Edits to a nanobody designed against an Enterococcus faecalis EF0163 family protein

The target was an EF0163 family protein from Enterococcus faecalis.

Target sequence: TDFSLSESDSKAFSEERTRDTVSETTETSVKEMKVNNKELLQSFGEAYANYSSINDRNEKLKKLMTAECIKKNGIDVKTAVQLSSEGNVETVYQSGDNKYAVILTCKQSGRTIRVLLLASVKDGKISEMTYNTIKQEY

Starting nanobody, numbered sequentially along the chain: QVQLQESGGGLVQAGGSLRLSCAASGNKGVVIAFGWYRQAPGKEREFVAAISLDGFTYYADSVKGRFTISRDNAKNTVYLQMNSLKPEDTAVYYCASIDSPYWGQGTQVTVSS

Structure prediction before any mutation:
């Protein structure tokens, strides 16, 4: 009955188990990557939406990005810039295998902007990214 | 995506001046914050100066009083006026959009003694 399924929370598996042939390891690994990647992308968007300075933003990003991505995007360069941002992550979408889109709205230098972040994930970290402003107020 | 194109580098004697320019182009409007960074041979890239859309400016201690950053928002262009140049200012200078992860290809500045 459905009661044997209700034990799944205490047994640490559950709502996505649908087949006898689905290995517990495989399903658990997929579920953990899916949850961890969504949390990762939420944190990634929050870091770009909310910061008190560029150094503050970059310190948060370093925890979320691969070393190669950090270097390619200049996240490892210290700066005196006190630009701040205040905003929210609107949505995280999965756009493909290990590919995500994040939409955020933030206020920077007196302007409200919307940003589309596109990101690839490798080994639980952001491995590639782009940053595009969707809407800008003059 | 933003594309950044630097110009104005060159060779100058110590004590001289140069003005660097960087024009931003691409599908979207105004860059929120422009920055200049530099990388000397054998050294890591370092911050030089930045200017936000509302006109606040920031400078590395090593260039304060000698370099001036400005921007022309209508042209989406940032400038770096470099005065009283020293041999230690020799580097490739990179323009960047600081609020986003976009960089120019760099322009060489060489200051001879």
């Amino acid at each position: 009955t459905d009661f044997s399924l209700s034990e799944s929370d205490s047994k640490a598996f559950s709502e996505e188990r649908t087949r006898d042939t689905v290995s517990e390891t495989t399903e658990t690994s997929v579920k953990e990557m899916k949850v961890n990647n969504k949390e990762l992308l939420q944190s990634f968007g929050e870091a770009y939406a909310n910061y008190s300075s560029i150094n503050d933003r970059n310190e948060k990003l370093k925890k979320l990005m691969t070393a190669e991505c950090i270097k390619k995007n200049g996240i490892d360069v210290k700066t005196a810039v006190q630009l701040s941002s205040e905003g929210n992550v609107e949505t995280v979408y999965q756009s493909g295998d290990n590919k995500y889109a994040v939409i955020l709205t933030c206020k920077q230098s007196g302007r409200t902007i919307r940003v589309l972040l596109l990101a690839s994930v490798k080994d639980g970290k952001i491995s590639e990214m782009t940053y595009n402003t969707i809407k800008q107020e003059y | 995506q933003v594309q950044l194109q630097e110009s104005g580098g060159g060779l100058v004697q110590a004590g001289g001046s140069l003005r660097l320019s960087c024009a931003a182009s691409g599908n979207k409007g105004v860059v929120i914050a422009f920055g200049w960074y530099r990388q000397a041979p054998g050294k890591e890239r370092e911050f030089v100066a930045a200017i936000s859309l509302d006109g606040f400016t920031y400078y590395a201690d090593s260039v304060k009083g000698r370099f001036t950053i400005s921007r022309d928002n209508a042209k989406n262009t940032v400038y770096l006026q470099m005065n009283s140049l020293k041999p230690e200012d020799t580097a490739v200078y990179y323009c960047a959009s600081i609020d986003s992860p976009y960089w120019g290809q760099g322009t060489q500045v060489t200051v001879s003694s």

All structures and outcomes described here were computed predictions, not experimental results.

Mutant 1 introduced p.Tyr58Phe into CDR2 of the starting nanobody, where the tyrosine lay against target Ala80, Val81 and Gln82. Due to this edit, the predicted interaction was severely undermined, and the starting design remained the current lead. The mutant could not be placed reliably on the target, so the contacts did not explain why losing the hydroxyl mattered.

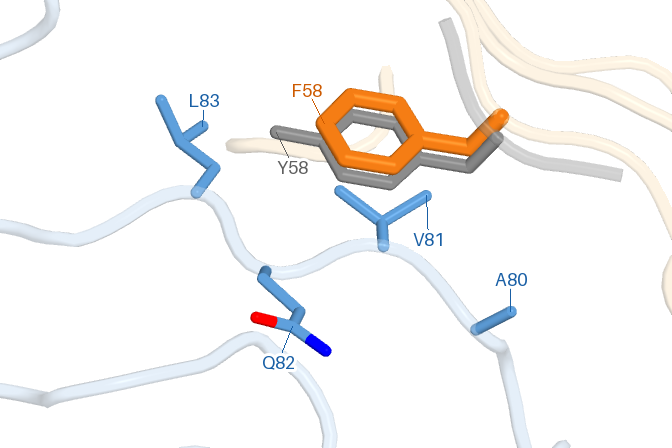
The p.Tyr58Phe edit, with the old side chain in gray, the new one in orange and target Ala80, Val81, Gln82 and Leu83 in blue. Only one of the repeated predictions is pictured each time, with dashes for its possible hydrogen bonds; only those that persist from model to model count as bonds in the text.

Mutant 2 carried p.Val30Tyr, replacing a CDR1 valine that had no consistent target contact. The prediction was a far better binder, which became the current lead. The tyrosine rested against target Arg111, Ile113 and Thr133, and binder Ile32 gained contact with target Gln108, although some CDR3 contacts were lost. The larger ring probably covered a surface that valine could not reach.

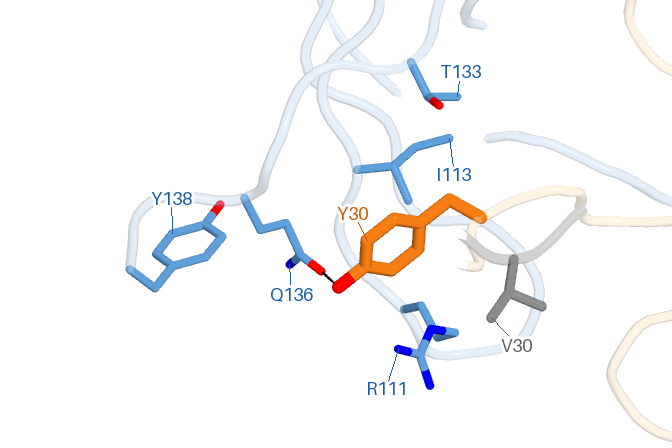
The p.Val30Tyr edit beside target Arg111, Ile113 and Thr133.

Mutant 3 combined p.Asp54Arg, p.Tyr59Ala and p.Asp99Tyr. In CDR2, Asp54 and Tyr59 only grazed target Ser109 and Ala80, respectively; in CDR3, Asp99 touched target Tyr131 and made a backbone hydrogen bond to target Arg57. When these edits were applied, binding was predicted to weaken, and they were dropped. Binder Tyr99 kept the aspartate's contacts and added target Tyr51, Leu83 and Gln108, while binder Arg54 found no stable partner. These contacts did not explain the decline.

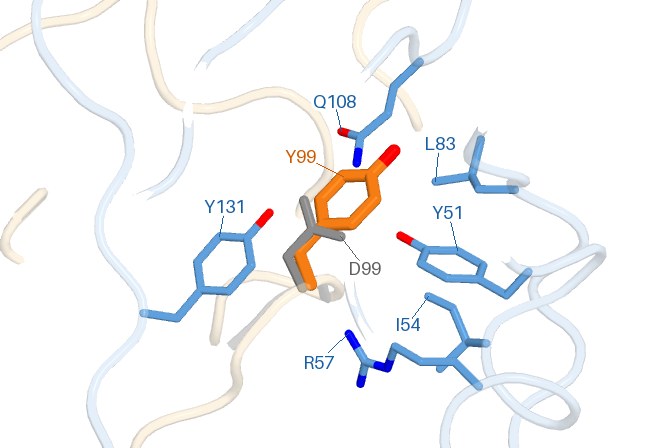
The p.Asp99Tyr edit among target Tyr51, Arg57, Leu83, Gln108 and Tyr131.

Mutant 4 carried p.Ser100Asp, at a CDR3 serine that lay against target Tyr131. With this edit in place, predicted binding fell sharply, and the current lead was kept. The aspartate scarcely reached that ring, and binder Asp99 lost its backbone hydrogen bond to target Arg57. Adjacent negative charges may have unsettled this version of the loop.

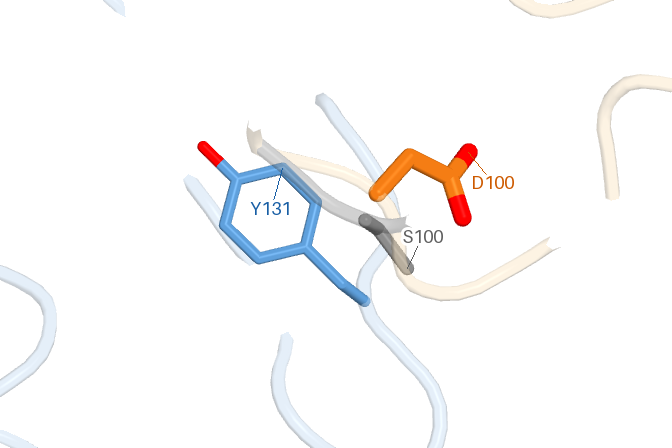
The p.Ser100Asp edit beside target Tyr131.

Mutant 5 combined p.Tyr30Arg, p.Asp54Asn and p.Tyr58Trp. Binder Tyr30 covered target Arg111, Ile113 and Thr133, binder Asp54 grazed target Ser109, and binder Tyr58 lay along target Ala80 to Gln82. Under these edits, the modelled interaction was essentially undisturbed, and the current lead stood. Binder Arg30 covered the same patch despite the nearby positive charge of target Arg111, and binder Trp58 extended to target Leu83. Large side chains seemed acceptable at both sites, although gains and losses could have cancelled.

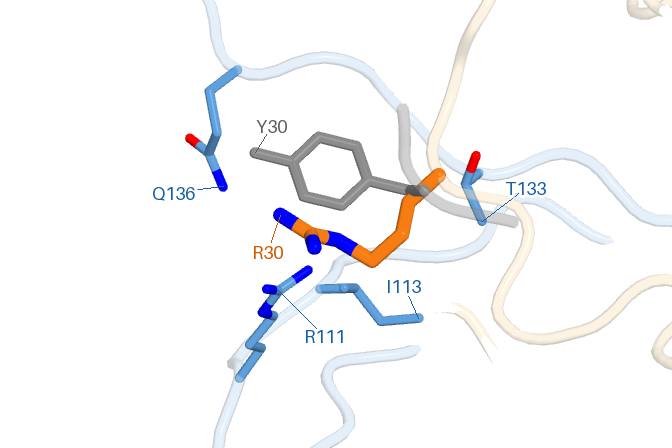
The p.Tyr30Arg edit beside target Arg111, Ile113, Thr133 and Gln136.

Mutant 6 joined p.Tyr30Arg to p.Tyr59Leu and p.Ser100Phe. The original residues met the target at the Arg111 patch, Ala80 (marginally) and Tyr131, respectively. The computed result was a far worse binder, which was set aside. Binder Phe100 still touched target Tyr131, but this time binder Arg30 made no lasting contact. Leaving that patch uncovered may have contributed, though no edit was isolated.

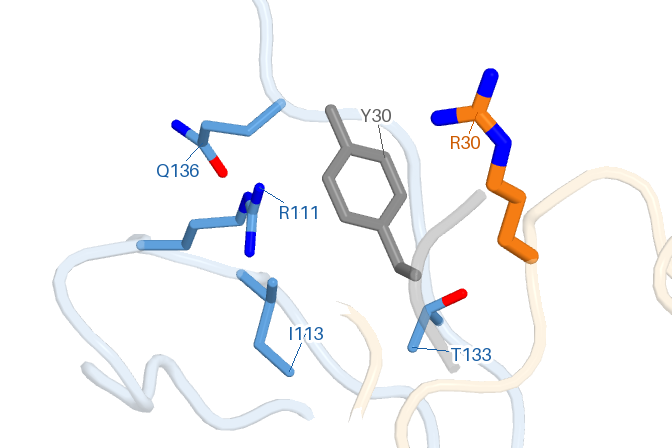
The p.Tyr30Arg edit in mutant 6, with target Arg111, Ile113 and Thr133.

Mutant 7 combined p.Asp54Glu, p.Ile98Pro and p.Ser100Asp. Binder Asp54 grazed target Ser109, CDR3 Ile98 touched target Ile54 and Val81, and binder Ser100 met target Tyr131. When these edits were applied, predicted binding persisted almost unchanged, and none was retained. The proline kept contact with target Ile54, the new aspartate lay against target Tyr131, and binder Asp99 formed a salt bridge with target Arg57. The accompanying edits apparently offset the cost of p.Ser100Asp, perhaps because proline reshaped the loop.

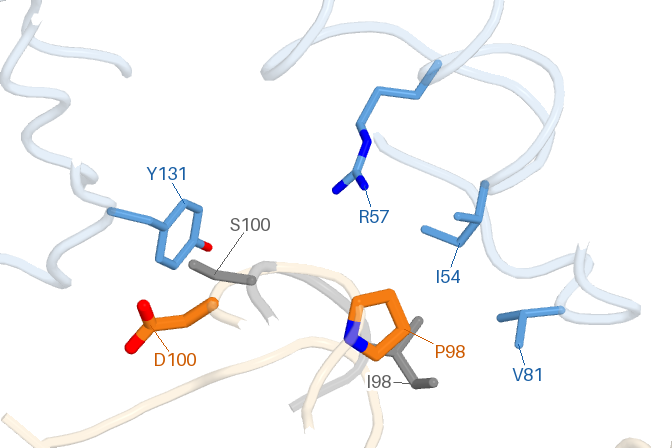
The p.Ile98Pro and p.Ser100Asp edits with target Ile54, Arg57, Val81 and Tyr131.

Mutant 8 carried p.Tyr30Asp, p.Ile32Asn and p.Tyr58Asn, replacing residues that contacted the target's Arg111 patch, Gln108 and Ala80 to Gln82, respectively. With these edits in place, predicted binding fell steeply, and the current lead was kept. Binder Asn32 formed hydrogen bonds to target Gln108 and Arg111, but the aspartate covered only target Ile113, and binder Asn58 missed target Gln82. New polar bonds probably could not make up for the lost aromatic surface.

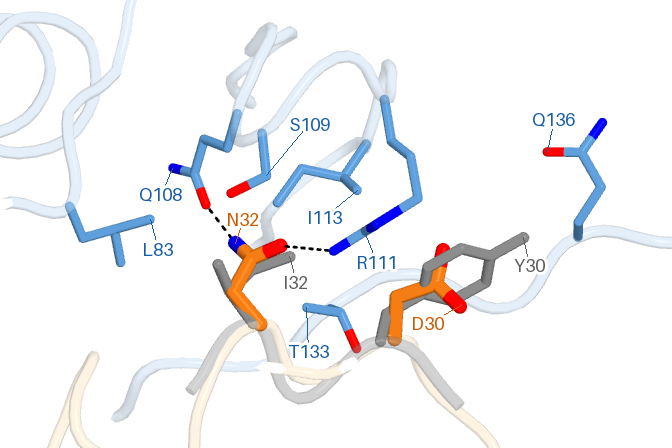
The p.Ile32Asn and p.Tyr30Asp edits with target Leu83, Gln108, Arg111 and Ile113.

Mutant 9 carried p.Tyr30Leu alone, at the tyrosine spanning target Arg111, Ile113 and Thr133. Due to this edit, the computed interaction was greatly undermined, so tyrosine stayed. Leucine merely brushed target Arg111, suggesting that this site required reach as found in tyrosine or arginine, and that hydrophobicity was not enough.

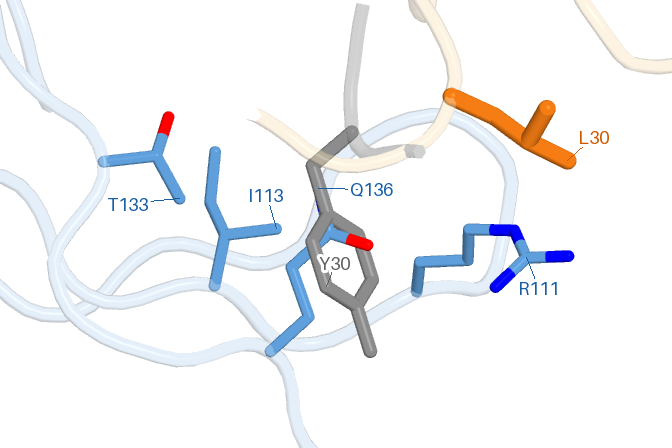
The p.Tyr30Leu edit beside target Arg111, Ile113 and Thr133.

Mutant 10 introduced p.Ile32Leu in CDR1, where isoleucine touched target Gln108. The prediction was a better binder, and it became the current lead. Leucine kept that contact and added target Leu83. Moving the branch point farther from the backbone probably improved the hydrophobic fit without adding bulk.

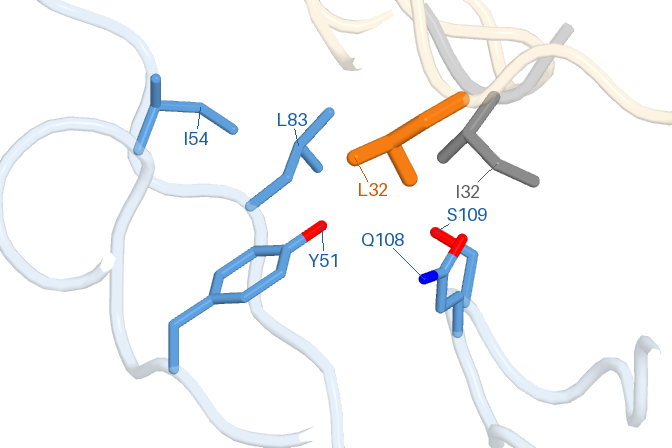
The p.Ile32Leu edit among target Tyr51, Leu83 and Gln108.

Mutant 11 combined p.Gly29Phe, p.Ile98Glu and p.Pro101Asn. CDR1 Gly29 hardly reached target Thr133, CDR3 Ile98 touched target Ile54 and Val81, and CDR3 Pro101 rested on target Asn73. When these edits were applied, binding was predicted to strengthen, and all three entered the current lead. The nanobody shifted on the target. The phenylalanine lay along the target strand from Thr133 to Gln136, the glutamate kept the isoleucine's contacts and added a backbone hydrogen bond to target Arg57, and the asparagine formed hydrogen bonds to target Tyr48 and Arg57. Both strand coverage and polar bonding plausibly helped, but their shares could not be separated.

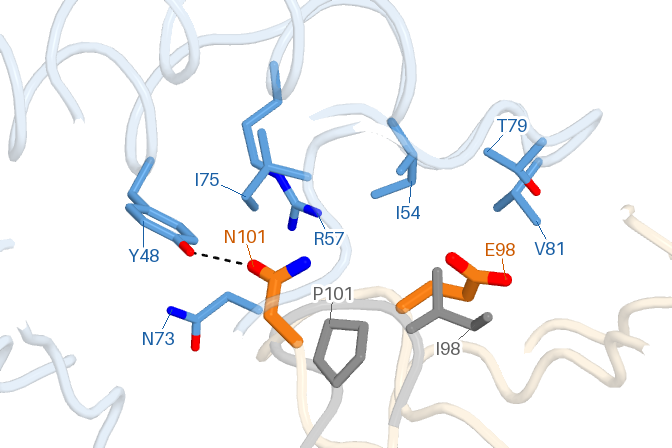
The p.Ile98Glu and p.Pro101Asn edits with target Tyr48, Ile54, Arg57, Asn73 and Val81.

Mutant 12 combined p.Asp54Asn, p.Ser100His and p.Tyr102Ile. Binder Asp54 now formed a salt bridge with target Arg111, while binder Ser100 and Tyr102 touched target Tyr131, the tyrosine also hydrogen bonding to its backbone. With these edits in place, predicted binding fell sharply, and they were discarded. In an altered pose, the histidine met target Ile54, Val77 and Thr79, while the asparagine and isoleucine lacked steady partners. Losing both the salt bridge and the hold on the target backbone was a likely cause.

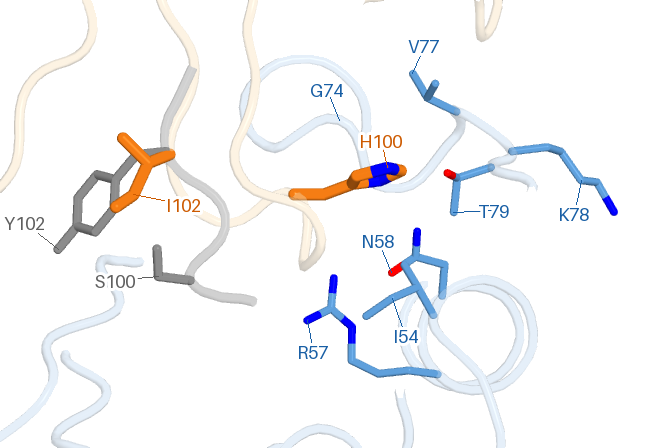
The p.Ser100His and p.Tyr102Ile edits with target Ile54, Val77 and Thr79, the old binder overlaid on the new pose.

Mutant 13 carried p.Asn101Gln, at the asparagine bonded to target Tyr48 and Arg57. Due to this edit, the modelled interaction was severely undermined, and asparagine was retained. Glutamine still bonded to target Tyr48 but not Arg57, and binder Glu98 lost its contacts with target Ile54 and Arg57. The extra methylene probably disrupted a closely spaced polar network.

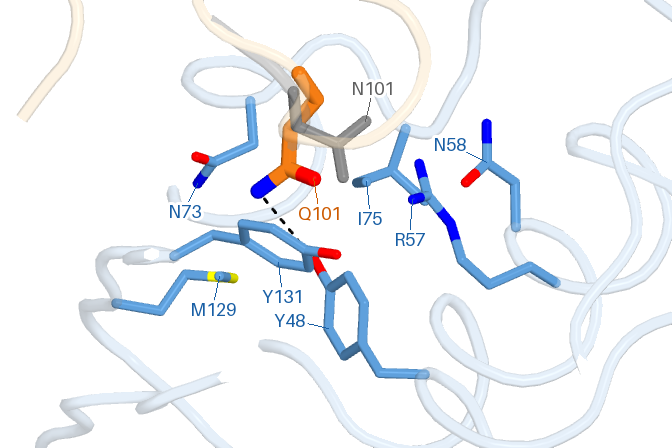
The p.Asn101Gln edit among target Tyr48, Arg57 and Asn73.

Mutant 14 combined p.Tyr58Thr, p.Glu98Arg and p.Ser100Gly. On the target, the tyrosine touched Ala80 to Gln82, the glutamate Ile54, Arg57 and Val81, and the serine Tyr131. The computed result was a far worse binder, leaving the current lead unchanged. The nanobody moved, the threonine made no consistent contact, the arginine retained only target Val81, and binder Phe29 lost most of its strand contact. Smaller side chains at binder positions 58 and 100, and repulsion between the new arginine and target Arg57, may each have contributed.

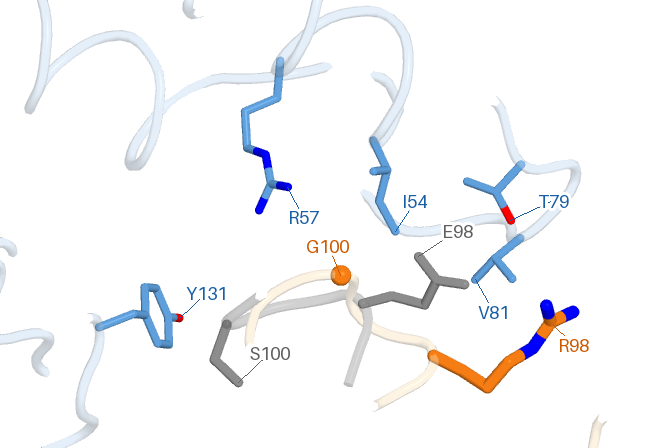
The p.Glu98Arg and p.Ser100Gly edits with target Ile54, Arg57, Val81 and Tyr131.

Mutant 15 carried p.Asp54Ser, at the aspartate paired with target Arg111. When this edit was applied, binding was expected to weaken, and aspartate was kept. Serine had no stable target contact, suggesting that the salt bridge was useful in this pose.

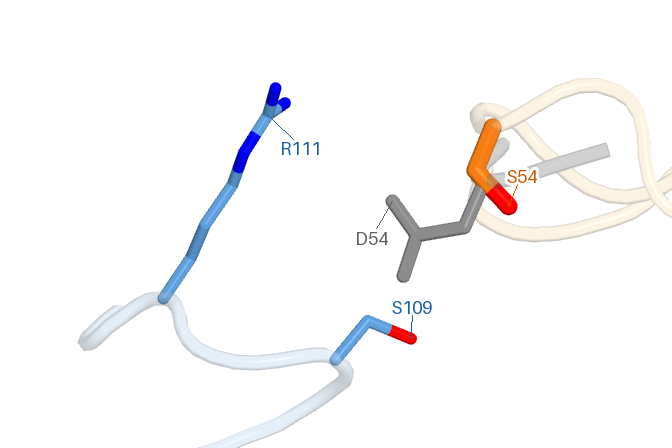
The p.Asp54Ser edit beside target Ser109 and Arg111.

The best design overall was mutant 11, carrying p.Gly29Phe, p.Val30Tyr, p.Ile32Leu, p.Ile98Glu and p.Pro101Asn. Its interface was modelled with confidence, and it was predicted to bind far better than the starting nanobody.

Final sequence: QVQLQESGGGLVQAGGSLRLSCAASGNKFYVLAFGWYRQAPGKEREFVAAISLDGFTYYADSVKGRFTISRDNAKNTVYLQMNSLKPEDTAVYYCASEDSNYWGQGTQVTVSS

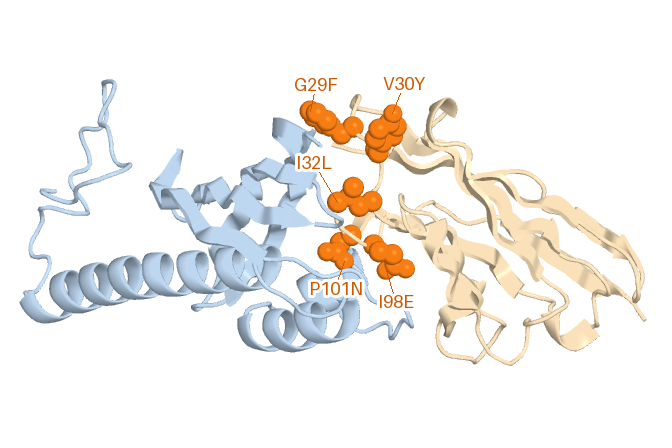
The whole final complex, with the target in pale blue, the binder in pale orange and side chains that differ from the start as orange spheres.

Taken together, the predictions favored a CDR1 that covered the target's strands: tyrosine at binder position 30, which ended up against target Gln136, and leucine at 32, against target Gln108 and Ile113. Phenylalanine at 29 was supported only as part of a combination. In CDR2, they favored an acidic residue at 54 opposite target Arg111, and a large ring with a polar group at 58 along target Ala80 to Gln82, either tyrosine or possibly tryptophan. Framework Tyr37, Phe47 and Trp103 also met that target loop but were never varied.

In CDR3, the predictions favored a short amide at 101 linking target Tyr48 and Arg57, a residue at 98 that stayed against target Ile54, and retention of binder Ser100 and Tyr102 beside target Tyr131. As single edits to the binder, they disfavored a smaller aliphatic residue at 30, serine at 54, phenylalanine at 58, aspartate at 100 and a longer amide at 101.